The target is a Roadblock/LAMTOR2 domain-containing protein from Nitrososphaerota: MSRPQADPETRKYKEKCNSILAISPRIRYAGIMNRFGRTLAGGLRKGVVPLLKQDEARNEYFIEATRNQLRKNFERSIGKTEYTFTENEKVKILTIASEEHFYYITMEKDTPANEVARIIEEARKLVR

The starting design is a 63-residue minibinder: GKRKLSKKSHKLYKDLFVILARANGMTIKQAKDYIKEFAKQKDISEENKKQLQKEVAEELKKN

Structure prediction before any mutation:
Amino acid sequence: MSRPQADPETRKYKEKCNSILAISPRIRYAGIMNRFGRTLAGGLRKGVVPLLKQDEARNEYFIEATRNQLRKNFERSIGKTEYTFTENEKVKILTIASEEHFYYITMEKDTPANEVARIIEEARKLVR
Amino acid sequence: GKRKLSKKSHKLYKDLFVILARANGMTIKQAKDYIKEFAKQKDISEENKKQLQKEVAEELKKN
Repeated sequence: MSRPQADPETRKYKEKCNSILAISPRIRYAGIMNRFGRTLAGGLRKGVVPLLKQDEARNEYFIEATRNQLRKNFERSIGKTEYTFTENEKVKILTIASEEHFYYITMEKDTPANEVARIIEEARKLVR
Repeated sequence: GKRKLSKKSHKLYKDLFVILARANGMTIKQAKDYIKEFAKQKDISEENKKQLQKEVAEELKKN
């Protein structure tokens, strides 16, 4: 029994998420969300136990989506948001803004600063 | 949509929509239209959508 083929847009997003995950074993999750925080593609690295329950993750993505929308009010003054890095006690979170969506990338809390910088640079190259 | 919101999610969404609508200077109609599109994208139940629209509109009228 054959599975339905993913449409080209979904396959493209999934491949990009996989490429982001491959940047470092320290990356826990890579996902792409639309401007409302709906997941278009995403996955946890194999073996990673999620920190957020499904409903909590959906709320988190909506919080990030809302932040992106609110910050558009300042674009004339300070330019478009390129990325945001949030350091939490249990996880490091990178979001990379795009016109119609954003990337949501999480890293282990103990990721060293030089590796964080490398991940940010490499991920930004992939989303361009 | 099929997704029903918990009380916690509903409150969070309402609060965020009020903040967004005020910051962007949305009319009540614009805020309701935004919530409609959000509910479609997030597969949120018709009941929760209507309740969010009602509550956000009520909050916006206070200002």

The site has two parts. A target helix offers a hydrophobic stretch of Phe62, Ile63, Thr66 and Leu70, with Asp55, Arg58 and Asn59 at one end and Asn73 at the other. Beside it, a target loop carries Phe36, Gly37 and Arg38, next to Asn34 on a strand. The binder's first helix lies along the target helix, while its second covers the loop and reaches target Phe62.

All structures and outcomes here are computed, and none of these binders has been made or assayed. Each step mutates the incumbent, the best binder so far, and is ranked against it.

## Step 1: Ser9Gln

Ser9Gln ranks lower than the starting design. Ser9, on the binder's first helix, hydrogen-bonds to target Asn59. Glutamine can form such bonds too, but may be too long for this spacing. The variant has no reliable modelled pose to check that against.

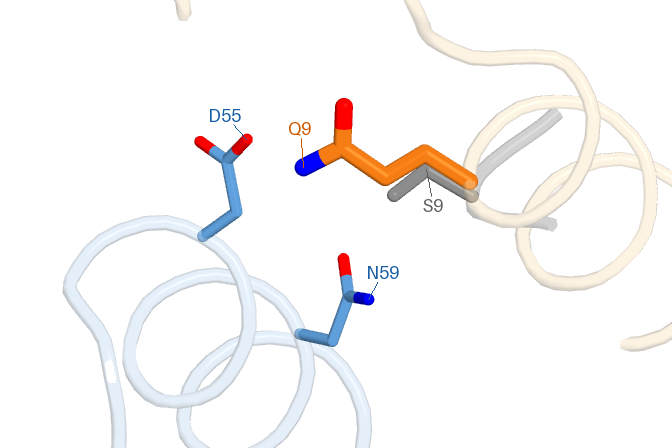
Ser9Gln beside target Asp55 and Asn59, with the old side chain in gray, the new one in orange and target residues in blue. Each close-up shows one of several predicted models, with close polar atoms joined by dashes; the description keeps to bonds found in a majority of the models.

## Step 2: Phe17Trp + Ile19Tyr

Phe17Trp + Ile19Tyr also ranks lower. In the incumbent's first helix, Phe17 rests against target Phe62 and Ile19 against target Leu70. Both replacements add bulk and a polar group, which may fit these hydrophobic contacts poorly, though the variant cannot be placed with confidence.

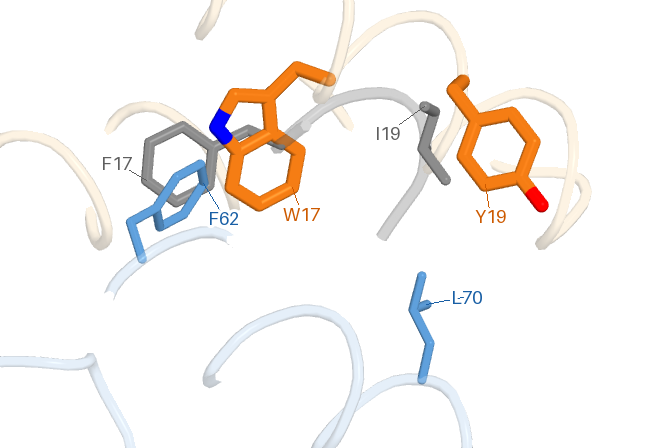
Phe17Trp + Ile19Tyr with target Phe62 and Leu70.

## Step 3: Glu37Asn

With Glu37Asn, the design ranks lower. Glu37, on the binder's second helix, lies against target Phe36. Asparagine is shorter, uncharged and less suited to a helix, so it could cost packing or helix stability. Its own contacts are uncertain.

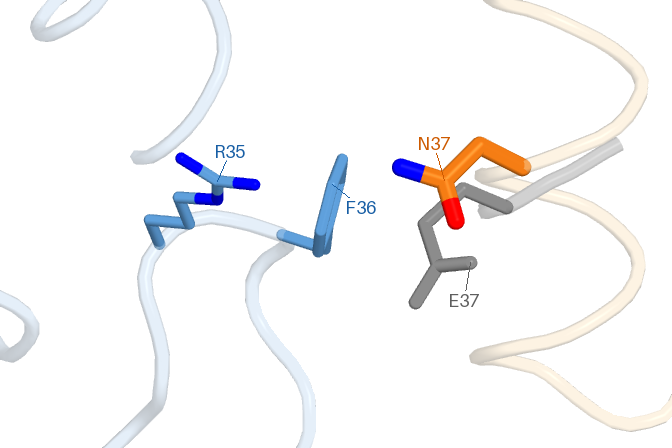
Glu37Asn near target Arg35 and Phe36.

## Step 4: Tyr34Leu + Glu37Pro

The pair Tyr34Leu + Glu37Pro ranks lower. Both original residues contact target Phe36 from the second helix. Leucine removes an aromatic ring, and proline tends to break helices because it lacks a backbone NH. Either could be responsible, and no dependable pose emerges.

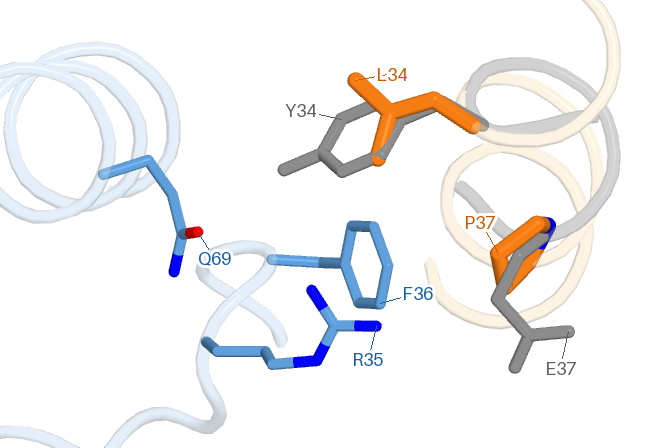
Tyr34Leu + Glu37Pro laid onto the earlier design's pose, with target Arg35, Phe36 and Gln69.

## Step 5: Ser9Val + Phe38Met

Ser9Val + Phe38Met ranks lower than the incumbent. Valine has no hydroxyl to keep the hydrogen bond to target Asn59, and methionine puts a flexible chain where a ring meets target Phe36 and Phe62. The modelled complex is uncertain, and the two effects cannot be separated.

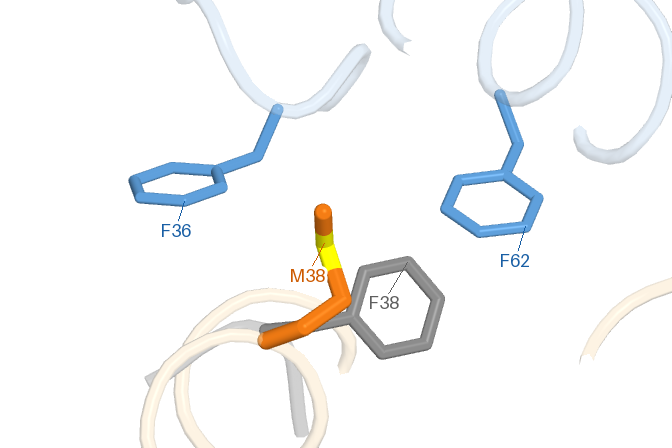
Phe38Met with target Phe36 and Phe62.

## Step 6: Leu20Ile + Glu37His

A lower ranking follows from Leu20Ile + Glu37His. Binder Leu20 originally touches target Leu70, and binder Glu37 touches target Phe36. Isoleucine branches close to the backbone and histidine brings a rigid ring, so either might disturb the fit, but where they settle is unresolved.

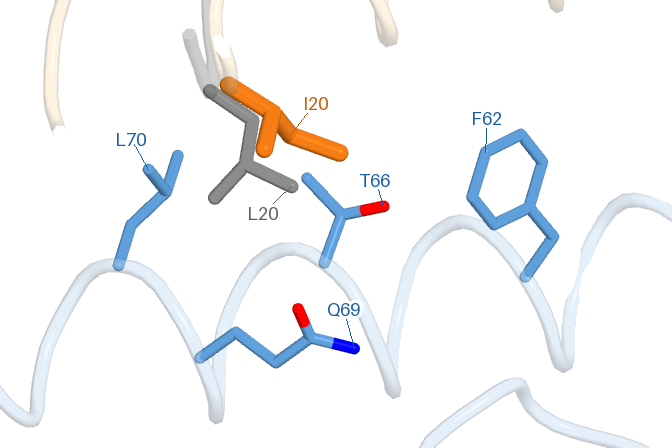
Leu20Ile among target Phe62, Thr66, Gln69 and Leu70.

## Step 7: Tyr34Phe + Lys42Phe

Tyr34Phe + Lys42Phe ranks about level with the starting design, which remains the incumbent. The first mutation keeps a ring where the binder meets target Phe36. The second replaces a lysine that lies along target Arg38 and hydrogen-bonds to the backbone of target Gly37, a bond no phenylalanine side chain can make. Without a trustworthy pose, the tie is unexplained.

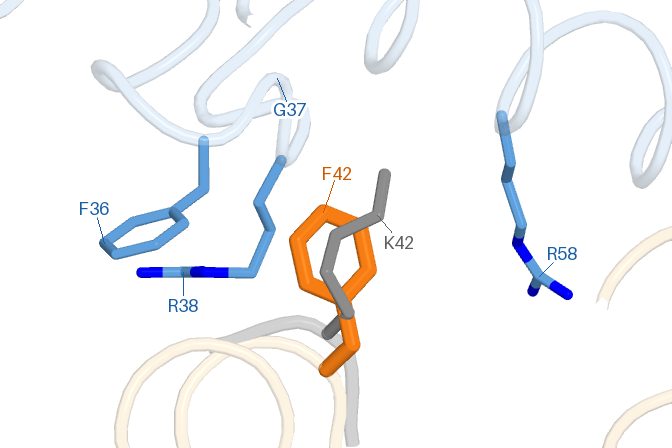
Lys42Phe with target Phe36, Gly37, Arg38 and Arg58.

## Step 8: Lys42Gln

Lys42Gln ranks far higher and becomes the incumbent. This second-helix residue still lies against target Arg38, but its hydrogen bond moves from the backbone of target Gly37 to that of Phe36. A neutral amide plausibly suits this spot because it can bond to the loop without holding a positive charge beside an arginine.

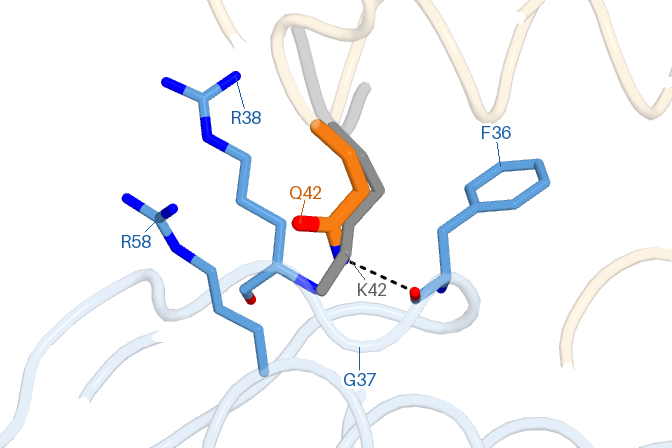
Lys42Gln with target Phe36, Gly37, Arg38 and Arg58.

## Step 9: Ala23Met + Gln41Glu

Against the new incumbent, Ala23Met + Gln41Glu ranks lower. Binder Ala23 only grazes target Leu70 and Asn73, whereas methionine packs against Leu70. Binder Glu41 keeps glutamine's hydrogen bond to target Asn34 and contact with target Phe36, and adds a salt bridge and a backbone hydrogen bond to target Arg38. These apparent gains do not explain the drop.

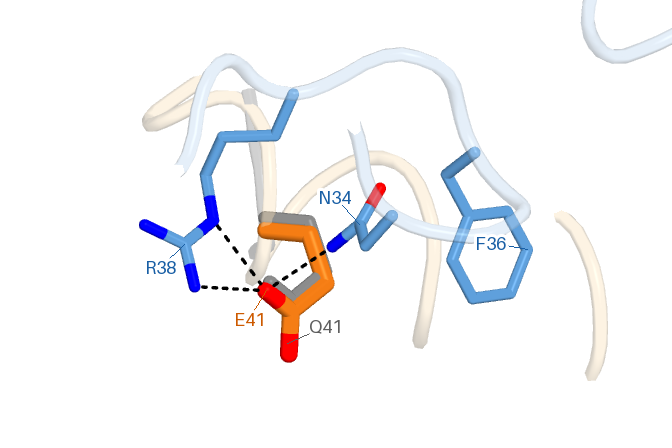
Gln41Glu beside target Asn34, Phe36 and Arg38.

## Step 10: Tyr34Phe

On its own, Tyr34Phe ranks far lower. The ring still meets target Phe36 without its hydroxyl, while binder Leu20 loses contact with target Gln69. That may reflect a shift in how the helices sit, but the contacts hardly account for so large a fall.

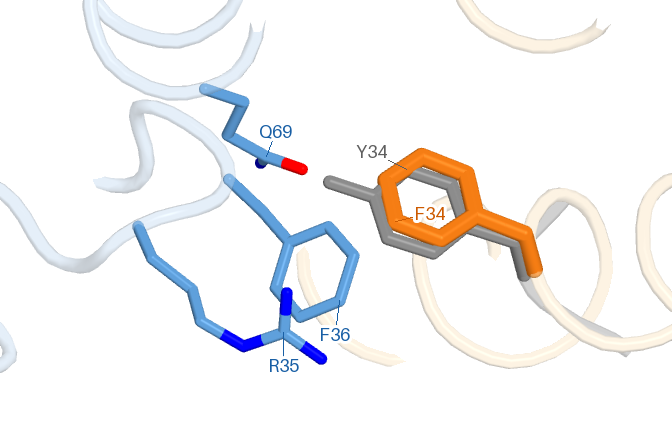
Tyr34Phe with target Arg35, Phe36 and Gln69.

## Step 11: Phe17Met + Asn24His

Phe17Met + Asn24His ranks lower. Methionine preserves the contact with target Phe62. Further along the first helix, histidine trades asparagine's hydrogen bond to target Asn73 for one to the backbone of target Gln69, which it also leans on. The backbone of binder Ala23 picks up Asn73. With the contacts largely rearranged or retained, the cause is unclear.

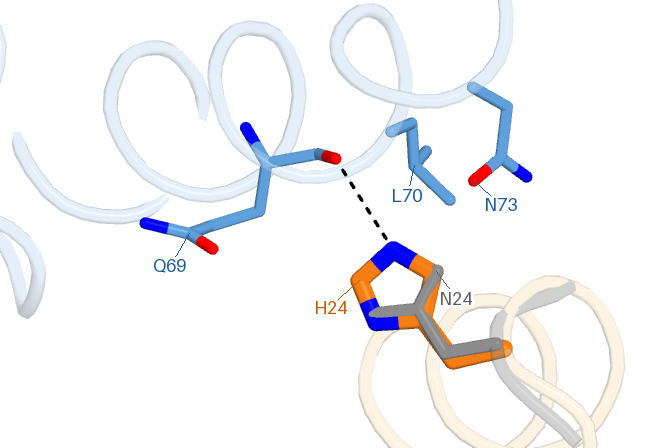
Asn24His near target Gln69, Leu70 and Asn73.

## Step 12: Leu16Val + Ile19Tyr

The design ranks far lower with Leu16Val + Ile19Tyr. Binder Leu16 spans target Phe62, Ile63 and Thr66, and the shorter valine no longer reaches Ile63. Binder Leu12 also leaves Ile63, gaining Phe62, while Tyr19 keeps isoleucine's contact with target Leu70. Uncovering Ile63 is a plausible cost, though the tyrosine may contribute.

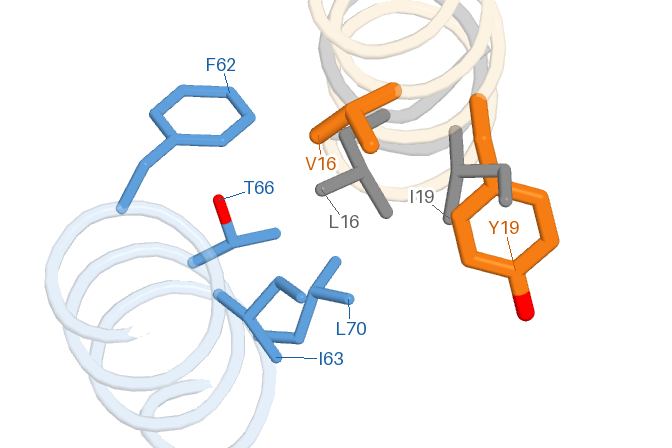
Leu16Val + Ile19Tyr with target Phe62, Ile63, Thr66 and Leu70.

## Step 13: Thr27Ser

Thr27Ser leaves the ranking essentially unchanged and is not kept. The position is in a binder loop, and neither side chain makes a lasting contact with the target, which fits a conservative swap having little effect.

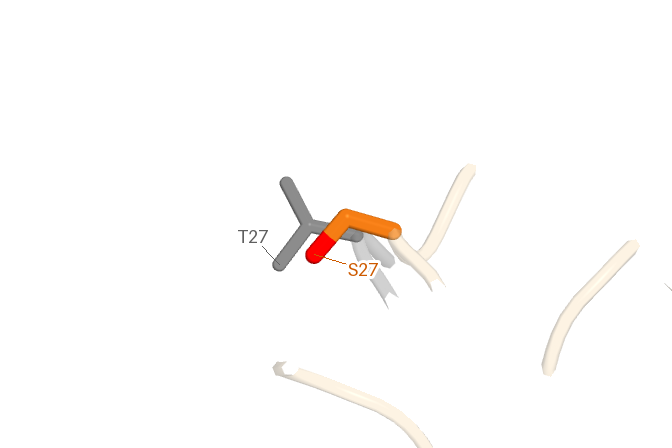
Thr27Ser, with no target residue close enough to be drawn.

## Step 14: Phe17Val + Tyr34Phe

Phe17Val + Tyr34Phe ranks higher, and both mutations join Lys42Gln in the incumbent. Binder Val17 still touches target Phe62, and binder Phe34 now reaches Phe62 as well as target Phe36.

Tyr34Phe alone ranks far lower on the same background in step 10, so valine makes the difference when Phe34 is present. Perhaps the smaller side chain leaves room for that ring to approach target Phe62. Whether valine would help alongside binder Tyr34 is untested.

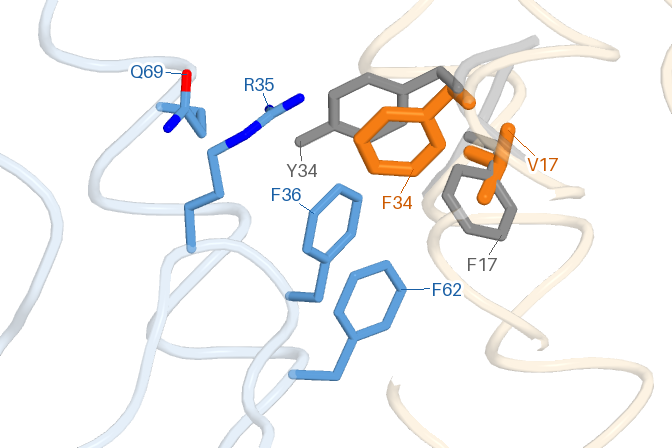
Phe17Val + Tyr34Phe with target Arg35, Phe36, Phe62 and Gln69.

## Step 15: Leu20Gly + Phe38Trp

Leu20Gly + Phe38Trp ranks far lower. Binder Leu20 covers target Gln69 and Leu70, whereas glycine only brushes Leu70. Tryptophan retains the contacts with target Phe36 and Phe62, and binder Gln42 gains a hydrogen bond to the target Gly37 backbone and contact with target Arg38. Lost packing and glycine's weak helix preference are likely costs, but tryptophan's bulk may matter too.

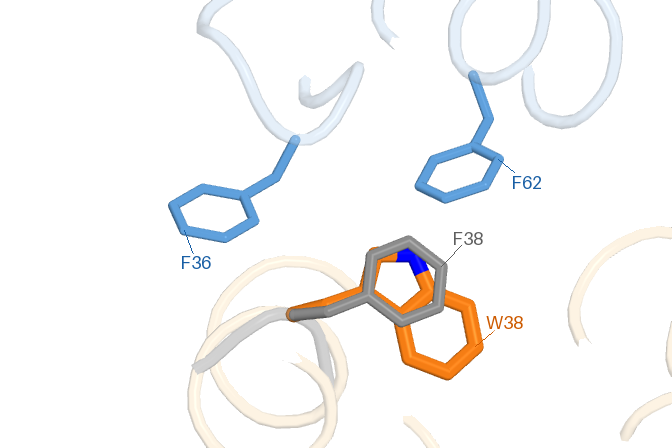
Phe38Trp with target Phe36 and Phe62.

## Step 16: Tyr13Ser + Leu16Tyr

The variant carrying Tyr13Ser + Leu16Tyr ranks far lower. Binder Tyr13 hydrogen-bonds to target Asn59 and packs against both it and Phe62, while serine scarcely reaches Phe62. Tyrosine at binder position 16 keeps target Ile63 and Thr66 but also loses Phe62. Both mutations thus withdraw from the same ring, and a new hydrogen bond from binder Arg3 to target Asn59 apparently cannot compensate.

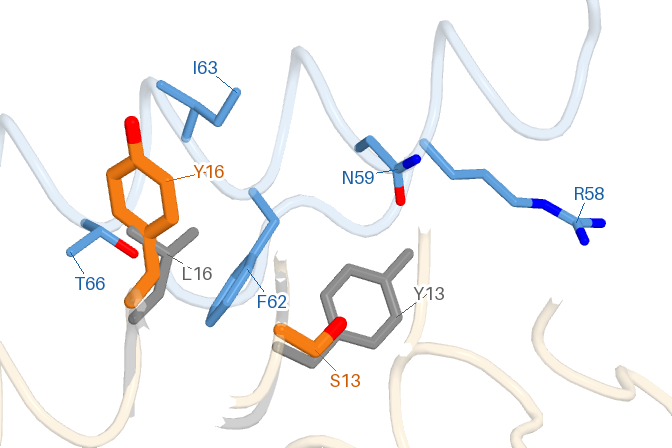
Tyr13Ser + Leu16Tyr with target Arg58, Asn59, Phe62, Ile63 and Thr66.

## Step 17: Phe38Val + Glu46Asp

Phe38Val + Glu46Asp ranks higher, and both are carried forward. Valine keeps the contacts with target Phe36 and Phe62 using less bulk. Position 46, on the binder's third helix, has no stable target contact before or after.

Elsewhere, binder Arg3 gains hydrogen bonds to target Asn59 and the Asp55 backbone. Binder Tyr13 stops packing against target Asn59, binder Val17 leaves target Phe62, and binder Asn24 loses its bond to target Asn73. The binder may be settling into a different fit, but neither mutation can be credited alone.

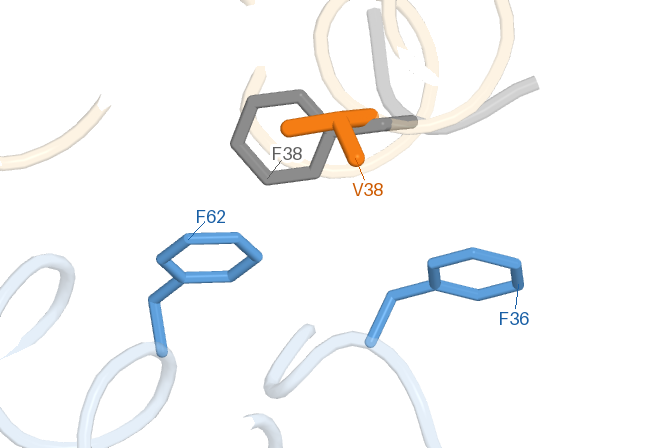
Phe38Val with target Phe36 and Phe62.

## The final design

The best design comes from step 17 and carries Phe17Val + Tyr34Phe + Phe38Val + Lys42Gln + Glu46Asp. It ranks far higher than the start, and its interface is predicted with confidence.

Final sequence: GKRKLSKKSHKLYKDLVVILARANGMTIKQAKDFIKEVAKQQDISDENKKQLQKEVAEELKKN

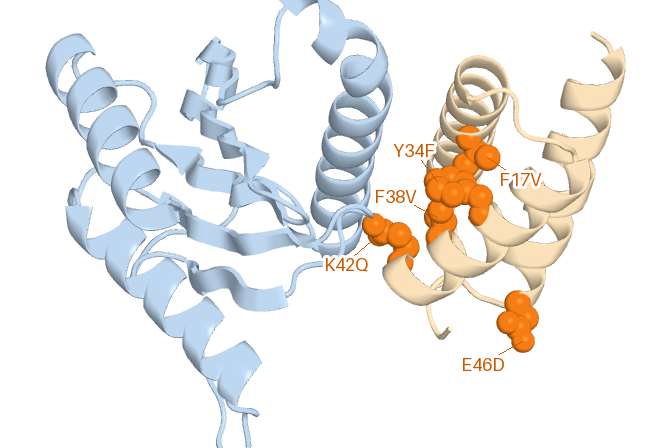
The whole final complex, with the target in pale blue, the binder in pale orange and the side chains that differ from the start as orange spheres.

## What this target wants

Along the target helix, the predictions favor a continuous aliphatic face. Binder Leu12 covers target Asn59 and Ile63, binder Leu16 spans target Phe62, Ile63 and Thr66, and binder Ile19 and Leu20 meet target Leu70, with Leu20 also reaching Gln69. At the polar end, binder Arg3 forms a salt bridge with target Asp55 and joins the small Ser9 and the aromatic Tyr13 in hydrogen-bonding to target Asn59. The tyrosine ring also rests on target Phe62.

At the target loop, the predictions favor packing around Phe36, supplied by binder Phe34, Glu37, Val38 and Gln41. Neutral amides suit binder positions 41 and 42, where they bond to target Asn34 and the Phe36 backbone respectively. Glutamine at 42 is the clearest single gain in predicted binding. Compact valines at binder positions 17 and 38 are favored in the combinations tried, and phenylalanine at 34 is part of a gain only with Val17.

The predictions argue against shrinking binder Tyr13, Leu16 or Leu20, replacing Ser9 or Glu37, and putting larger aromatics at positions 16, 17, 19 or 38. Most of that evidence comes from paired mutations, so it is firmer for the combinations than for any one residue. At binder position 42, they favor avoiding a positive charge beside target Arg38 while keeping a side chain that can hydrogen-bond to the loop.